# Substitutions in a nanobody against FEI 2

The target is LRR receptor-like serine/threonine-protein kinase FEI 2.

Target sequence: MSSLFGNFQWPLLQCILLLCTLAKEIRTLSPDGQALVNFRTAILSSDGVIQQWRPEDPDPCGWKGVKCDPKSKRVISLSLPGHKLSGSISPDIGKLDQLQFLALHDNNFYGTIPSDIGNCTYLGSLFLQGNYLSGLIPSELGNISELENLDLSSNSLSGSIPPSLGKLNKLVLL

Starting nanobody, numbered sequentially rather than by an antibody scheme: DVQLQESGGGLVQAGGSLRLSCAASGSIDDIDLAGWWRQAPGKEREFVARIFSEGSKDLADSVKGRFTISIDSAENTLALQMNRLKPEDTAVYYCFAWGRGNYWGQGTQVTVSS

Computed backbone of the complex, before any changes:
Amino acid sequence: MSSLFGNFQWPLLQCILLLCTLAKEIRTLSPDGQALVNFRTAILSSDGVIQQWRPEDPDPCGWKGVKCDPKSKRVISLSLPGHKLSGSISPDIGKLDQLQFLALHDNNFYGTIPSDIGNCTYLGSLFLQGNYLSGLIPSELGNISELENLDLSSNSLSGSIPPSLGKLNKLVLL
Amino acid sequence: DVQLQESGGGLVQAGGSLRLSCAASGSIDDIDLAGWWRQAPGKEREFVARIFSEGSKDLADSVKGRFTISIDSAENTLALQMNRLKPEDTAVYYCFAWGRGNYWGQGTQVTVSS
């Protein structure tokens, strides 16, 4: 009777609970990882670099081009220059609100720079040069008080530099 | 506190070469970017060259074809090879590194005589 409980009645409930726990652990990609998965869906073609990103991983910290804070496991750097990335820059980049470094230069990105990048208030460096980005430079870049390095050259951007960038006293290059 | 220190500056005749080096006094976490800026007397600081951790490089148009940026991983130093130097390259050259913070060197004087 105890062996049947051990095998079917009680251990079945425990196996179900264990399987649910294991499935939850296996399926739980961090919010930053999910934001990067959404970022990838806006990319229509590449040299294959972002195919190394496995959504079943618990966090994105081993993904090509991704660096995380070793304690918090939050994404602090995304760098994918020169990978023939074609598509748009997803607004979900703004969910990486611990991001300090973003480099997507020398790709084939088109569309606008999403205003959501202004949510990355710790961003110190933004390199988007050498793409086909269009539209206005978002005034929300002025929300990024830590911004020191900014390069948007060699794109199809229009309009003037937003006055809000004049508030960035750490900015060295525009 | 980590500090960057430049070396290799000096006086050189036009057409000559210099090699600048930049070393850190301690560890810099996860360097994403390193490079060189310069400032001539009475002028704004200007970008010279930078190298990203994945190996991509940018050089200012004024130095393309003459300057080369590299990392010596054995010595953990950043280098700037400056060839075919011109008097207009005369400036104080500063190295920088970006990781979990921004680090700047003290600067080294490069003087190119005509």

All structures and binding effects described here are computed, not measured.

## D32G

Problem: Binder D32, in CDR1, forms a salt bridge with target K67, hydrogen-bonds to S77 and rests against F101. Does D32G do anything to binding at all?

Solution: Yes, it greatly weakens predicted binding, and no reliable pose emerges. Glycine has no side chain, so losing those interactions is the likely cause. The starting design remains the reference, the best so far, on which each new design is built.

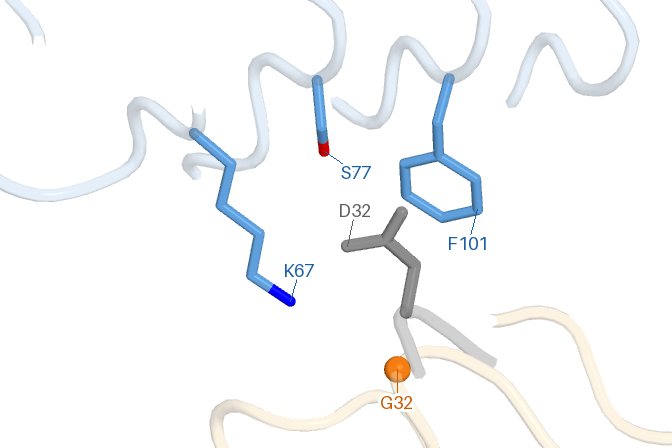
D32G laid onto the earlier pose, with the old side chain gray, the new residue orange and target K67, S77 and F101 blue. In every panel, a dashed line is a polar contact in that particular model; the description keeps to bonds found in a majority of the models.

## E54Y

Problem: Binder E54, in CDR2, hydrogen-bonds to target S79 and lies against P81. Does the E54Y variant outperform the reference at binding?

Solution: No, it is predicted to underperform, and E54 stays. The variant's placement is uncertain, but a bulky ring may be a poor replacement for the carboxylate beside target S79.

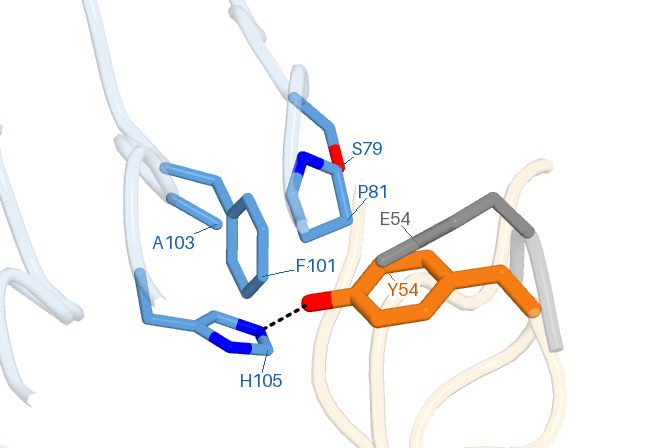
E54Y with target S79, P81 and H105.

## F52T

Problem: Binder F52, in CDR2, sits among the rings of target F101, H105 and F127. Is the F52T variant worth synthesizing if my goal is tighter binding?

Solution: No, it is expected to bind far worse, so F52 stays. No convincing complex forms, probably because threonine is too small to cover this aromatic patch.

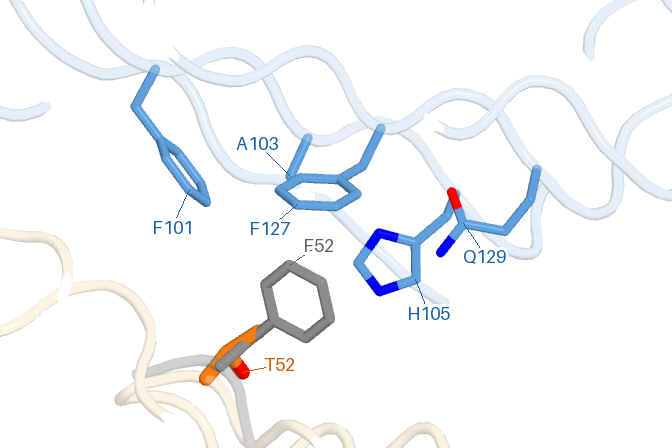
F52T laid onto the earlier pose, with target F101, H105 and F127.

## L33R

Problem: Binder L33, in CDR1, nestles against target F101 and F127. Could you tell me whether the L33R variant binds more tightly or more loosely than the reference?

Solution: Far more loosely, by prediction, and L33 is kept. The variant finds no dependable pose, plausibly because arginine brings a long, charged side chain to two nonpolar rings.

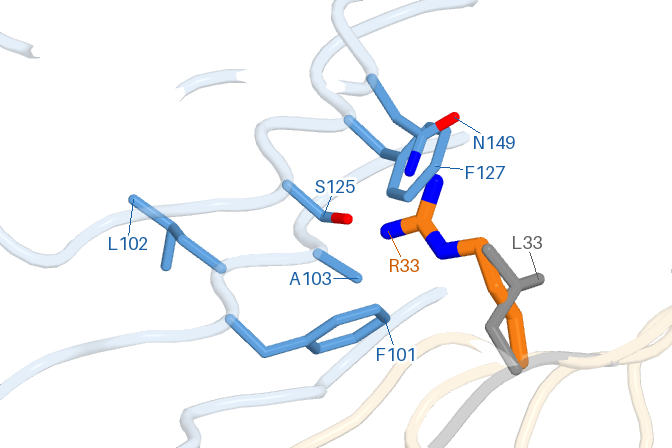
L33R laid onto the earlier pose, with target F101, A103 and F127.

## N102Y

Problem: Binder N102, in CDR3, touches and hydrogen-bonds to target E148. Does N102Y reduce the binder's affinity?

Solution: No, it raises predicted affinity, and this design becomes the reference. Tyrosine lies across target E148, N149 and V172 and hydrogen-bonds to N149. Binder R100 gains a hydrogen bond to target Q100, while binder D32 loses its bond to target S77. The new hydroxyl may suit this polar spot.

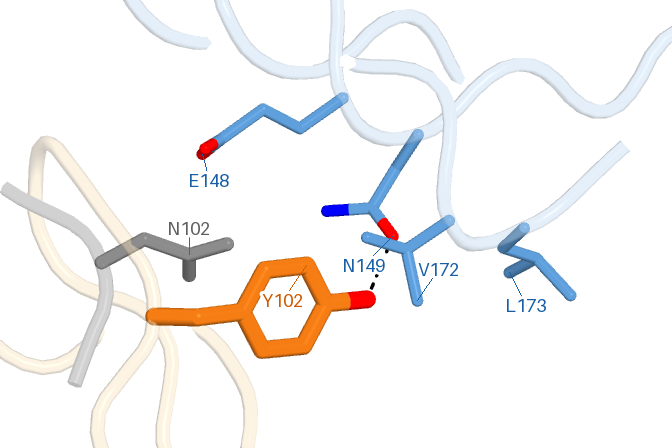
N102Y with target E148, N149 and V172.

## Y102V

Problem: Binder Y102 now spans target E148, N149 and V172. Would Y102V be a step backward?

Solution: Yes, modelled binding worsens sharply, and the substitution is dropped. There is no trustworthy pose to inspect, but valine's side chain cannot hydrogen-bond, which probably matters beside target E148 and N149.

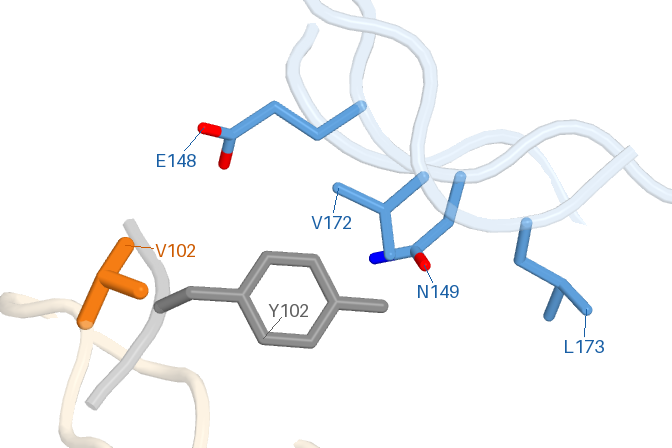
Y102V laid onto the earlier pose, with target E148, N149 and V172.

## S56T

Problem: Binder S56, in CDR2, hydrogen-bonds to target H105. Does S56T affect binding at all?

Solution: Yes, it weakens predicted binding, so S56 stays. Threonine only grazes target P81 and H105, and binder D58 loses its hydrogen bond to target Q129. The added methyl may keep the hydroxyl from lining up with the histidine.

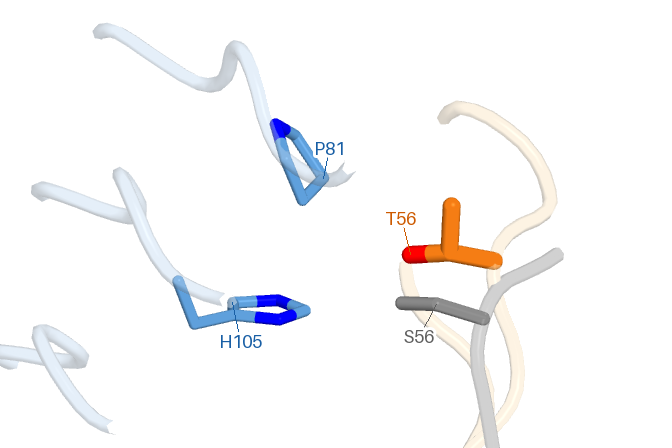
S56T with target P81 and H105.

## F52R

Problem: Binder F52 contacts target F101, H105 and F127. Does the F52R variant outperform the reference?

Solution: No, its computed binding is far poorer, and F52 remains. No clear pose is found. Arginine has the length that threonine lacks, so the two results suggest that this patch needs a nonpolar ring as well as reach.

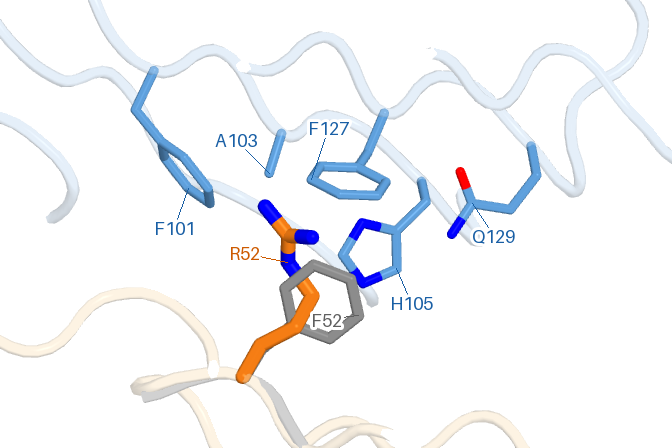
F52R laid onto the earlier pose, with target F101, H105 and F127.

## R100W

Problem: Binder R100, in CDR3, makes a salt bridge with target D69 and a hydrogen bond to target Q100. Is the R100W variant worth making for tighter binding?

Solution: Probably not; predicted binding looks unchanged, and R100 is kept. Tryptophan leans on target K67 and the pose shifts. Binder D30 gains a backbone hydrogen bond to target K67, and binder E54 replaces S56 as the partner of target H105, but binder F52 loses contact with target F101. The gains and losses may cancel.

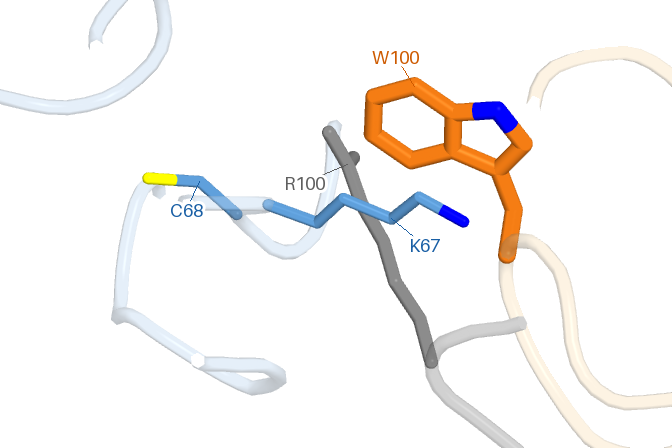
R100W with target K67 and C68, the old binder laid onto the new pose.

## D32R

Problem: Binder D32 pairs with target K67 and touches F101. Would you tell me whether the D32R variant binds more tightly or more loosely than the reference?

Solution: Much more loosely, the prediction says, so D32 is retained. The variant has no reliable pose. Reversing the charge likely turns attraction to target K67 into repulsion.

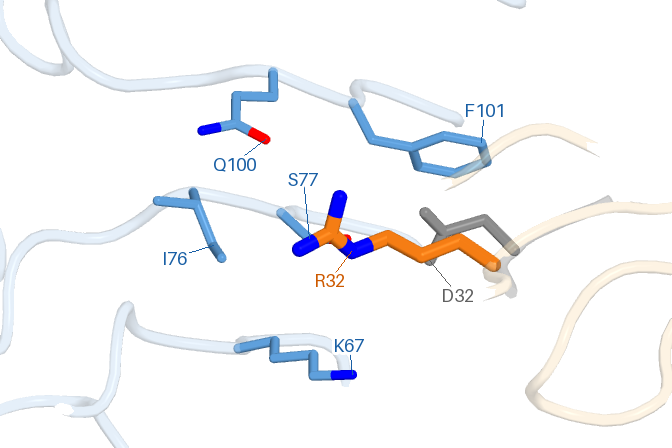
D32R with target K67, S77 and F101.

## I31F

Problem: Binder I31, in CDR1, makes no lasting target contact in the reference. Does I31F reduce affinity?

Solution: No, predicted affinity stays about the same, and the substitution is not carried forward. Binder D32 regains its hydrogen bond to target S77, but phenylalanine itself finds no consistent partner, which may explain why the larger side chain adds nothing.

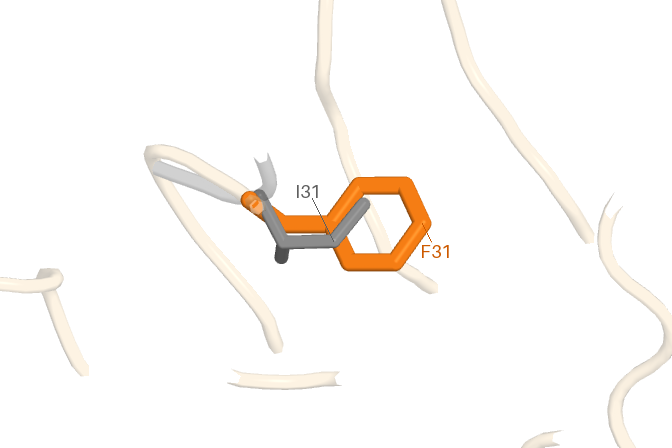
I31F, with no target residue close enough to be drawn.

## Y102S

Problem: Binder Y102 covers target E148, N149 and V172, hydrogen-bonding to N149. Would Y102S be a step backward?

Solution: No, it is a predicted step forward and becomes the reference. Serine hydrogen-bonds to target E148, while binder W98 loses its own bond to that residue. Binder D32 bonds to target S77, binder F96 meets target N149, and binder R100 reaches target I76. A small hydroxyl side chain may keep a polar link while letting its neighbors settle closer.

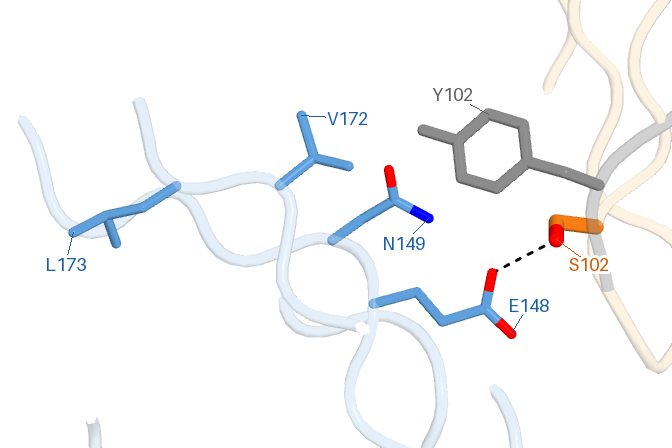
Y102S with target E148, N149 and V172.

## W98H

Problem: Binder W98, in CDR3, lies over target Q100, F101, G124 and S125. Does W98H do anything to binding?

Solution: Yes, it greatly weakens modelled binding, so W98 stays. Histidine still touches target F101, G124 and S125, and hydrogen-bonds to S125 and the Q100 backbone. However, binder E54 and S56 lose their bonds to target S79 and H105. The new polar contacts apparently cannot replace tryptophan's broad surface.

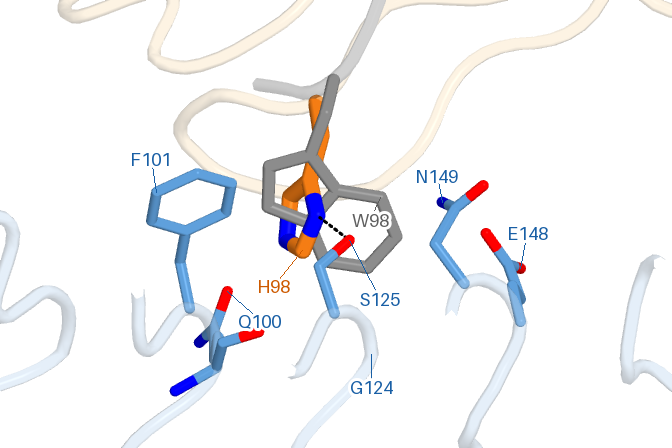
W98H with target Q100, F101, G124 and S125.

## W98T

Problem: Binder W98 spreads its two rings across target Q100, F101, G124 and S125. Does the W98T variant outperform the reference?

Solution: No, it is predicted to fall far short and is set aside. Threonine merely brushes target F101, S125, E148 and N149, and binder R100 loses its hydrogen bond to target Q100. As with histidine, the side chain seems too small for the space.

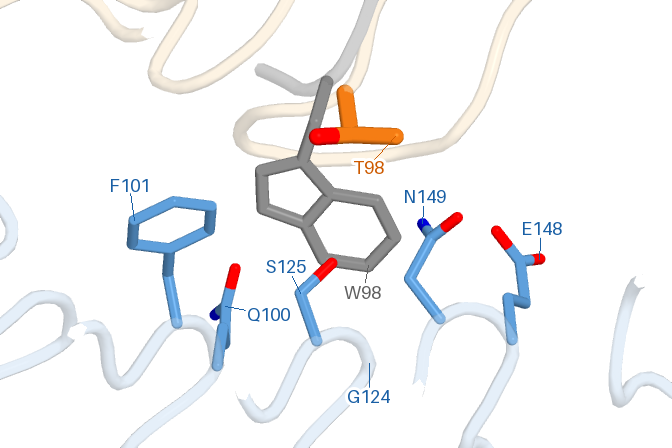
W98T with target F101, S125, E148 and N149.

## D58Y

Problem: Binder D58, in CDR2, hydrogen-bonds to target Q129 and sits near the like charges of D106 and D151. Is the D58Y variant worth synthesizing for tighter binding?

Solution: No, it is expected to bind worse, and D58 stays. Tyrosine removes the like-charge pairing, touches target H105 and hydrogen-bonds to D106 and Q129, so the local contacts do not explain the result. The cost may lie elsewhere, as binder E54 and R100 lose hydrogen bonds to target S79 and Q100.

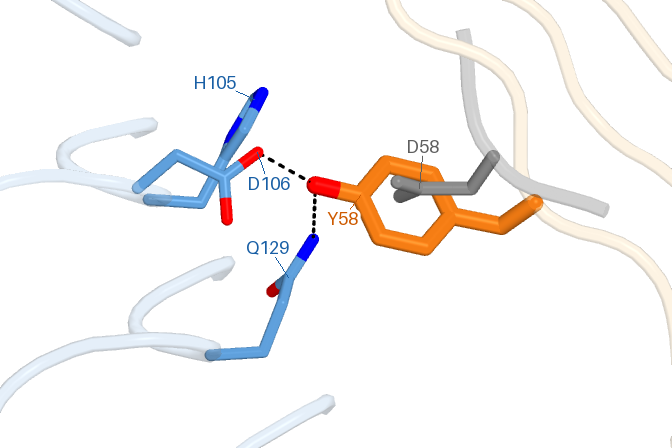
D58Y with target H105, D106 and Q129.

## D32E

Problem: Binder D32 engages target K67, S77 and F101. Could you say whether the D32E variant binds more tightly or more loosely than the reference?

Solution: Neither; it is predicted to bind about as well, so the reference stands. Glutamate preserves all three contacts, including the salt bridge. Taken with glycine and arginine, this suggests that negative charge matters more here than exact length.

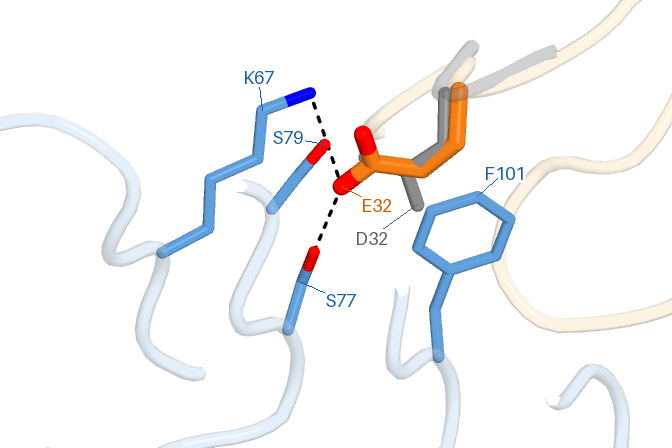
D32E with target K67, S77 and F101.

## S102Q

Problem: Binder S102 hydrogen-bonds to target E148. Does S102Q reduce affinity?

Solution: Yes, it reduces computed affinity, and S102 is kept. Glutamine rests on target E148 but bonds to N149 instead. Binder F96 loses contact with target N149, and binder R100 loses its bond to target Q100. The longer, flexible amide may unsettle its neighbors.

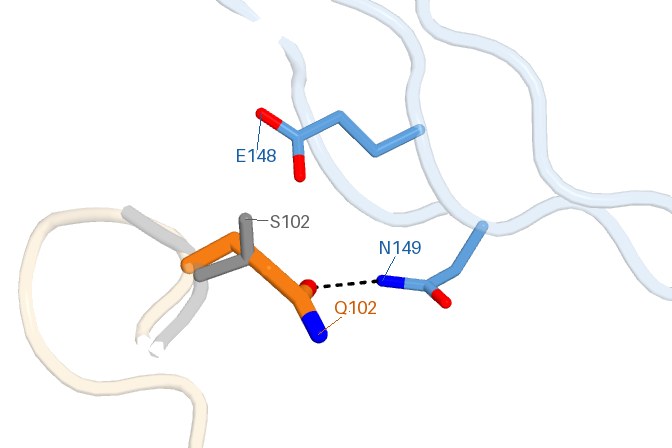
S102Q with target E148 and N149.

## G99A

Problem: Binder G99, in CDR3 between W98 and R100, has no persistent target contact. Would G99A be a step backward?

Solution: No, predicted binding improves, and this design becomes the reference. Alanine has no regular target partner either, so direct contact does not explain the gain. Binder D29 and I31 gain backbone hydrogen bonds to target K67, while binder F96 parts from target N149. Alanine may help by limiting the loop's flexibility.

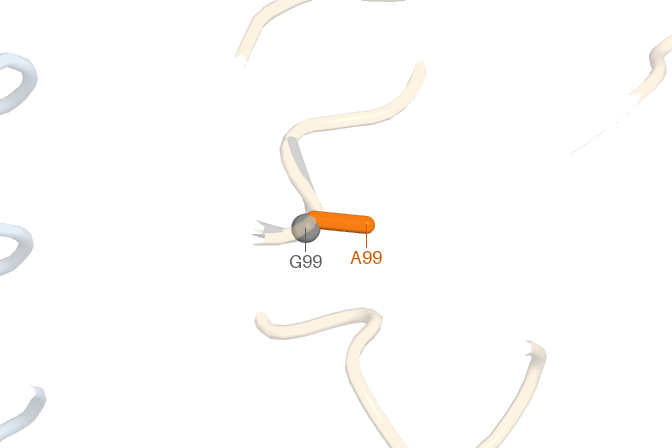
G99A, with no target residue close enough to be drawn.

## The design with G99A and N102S

The best design overall carries G99A and N102S, the latter reached by way of tyrosine. It is predicted to bind far better than the starting nanobody, and its interface is modelled with confidence.

Final sequence: DVQLQESGGGLVQAGGSLRLSCAASGSIDDIDLAGWWRQAPGKEREFVARIFSEGSKDLADSVKGRFTISIDSAENTLALQMNRLKPEDTAVYYCFAWARGSYWGQGTQVTVSS

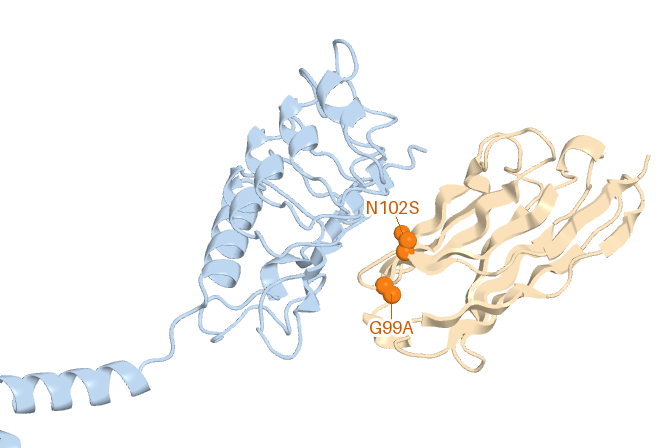
The whole final complex, with the target pale blue, the binder pale orange and the side chains from G99A and N102S as orange spheres.

## What this target wants from a binder

The predictions favor a nonpolar core of binder L33, F52 and W98 around target F101, with the first two also covering F127. Beside it, they favor an acidic side chain at binder position 32, either aspartate or glutamate, to pair with target K67.

At the edges, they favor keeping binder E54, S56 and D58. Binder position 102 does best with a hydroxyl, especially serine facing target E148, and position 99 prefers alanine to glycine. Binder R50 and R100 form salt bridges with target D151 and D69, although R50 is untested and position 100 also accepts tryptophan. Binder position 31 tolerates phenylalanine.

The predictions argue against shrinking the binder's aromatic residues at 52 and 98, placing arginine at 32, 33 or 52, removing the side chain at 32, or using valine at 102. Extra hydrogen bonds at one position, as with W98H and D58Y, do not ensure better predicted binding when contacts elsewhere are lost.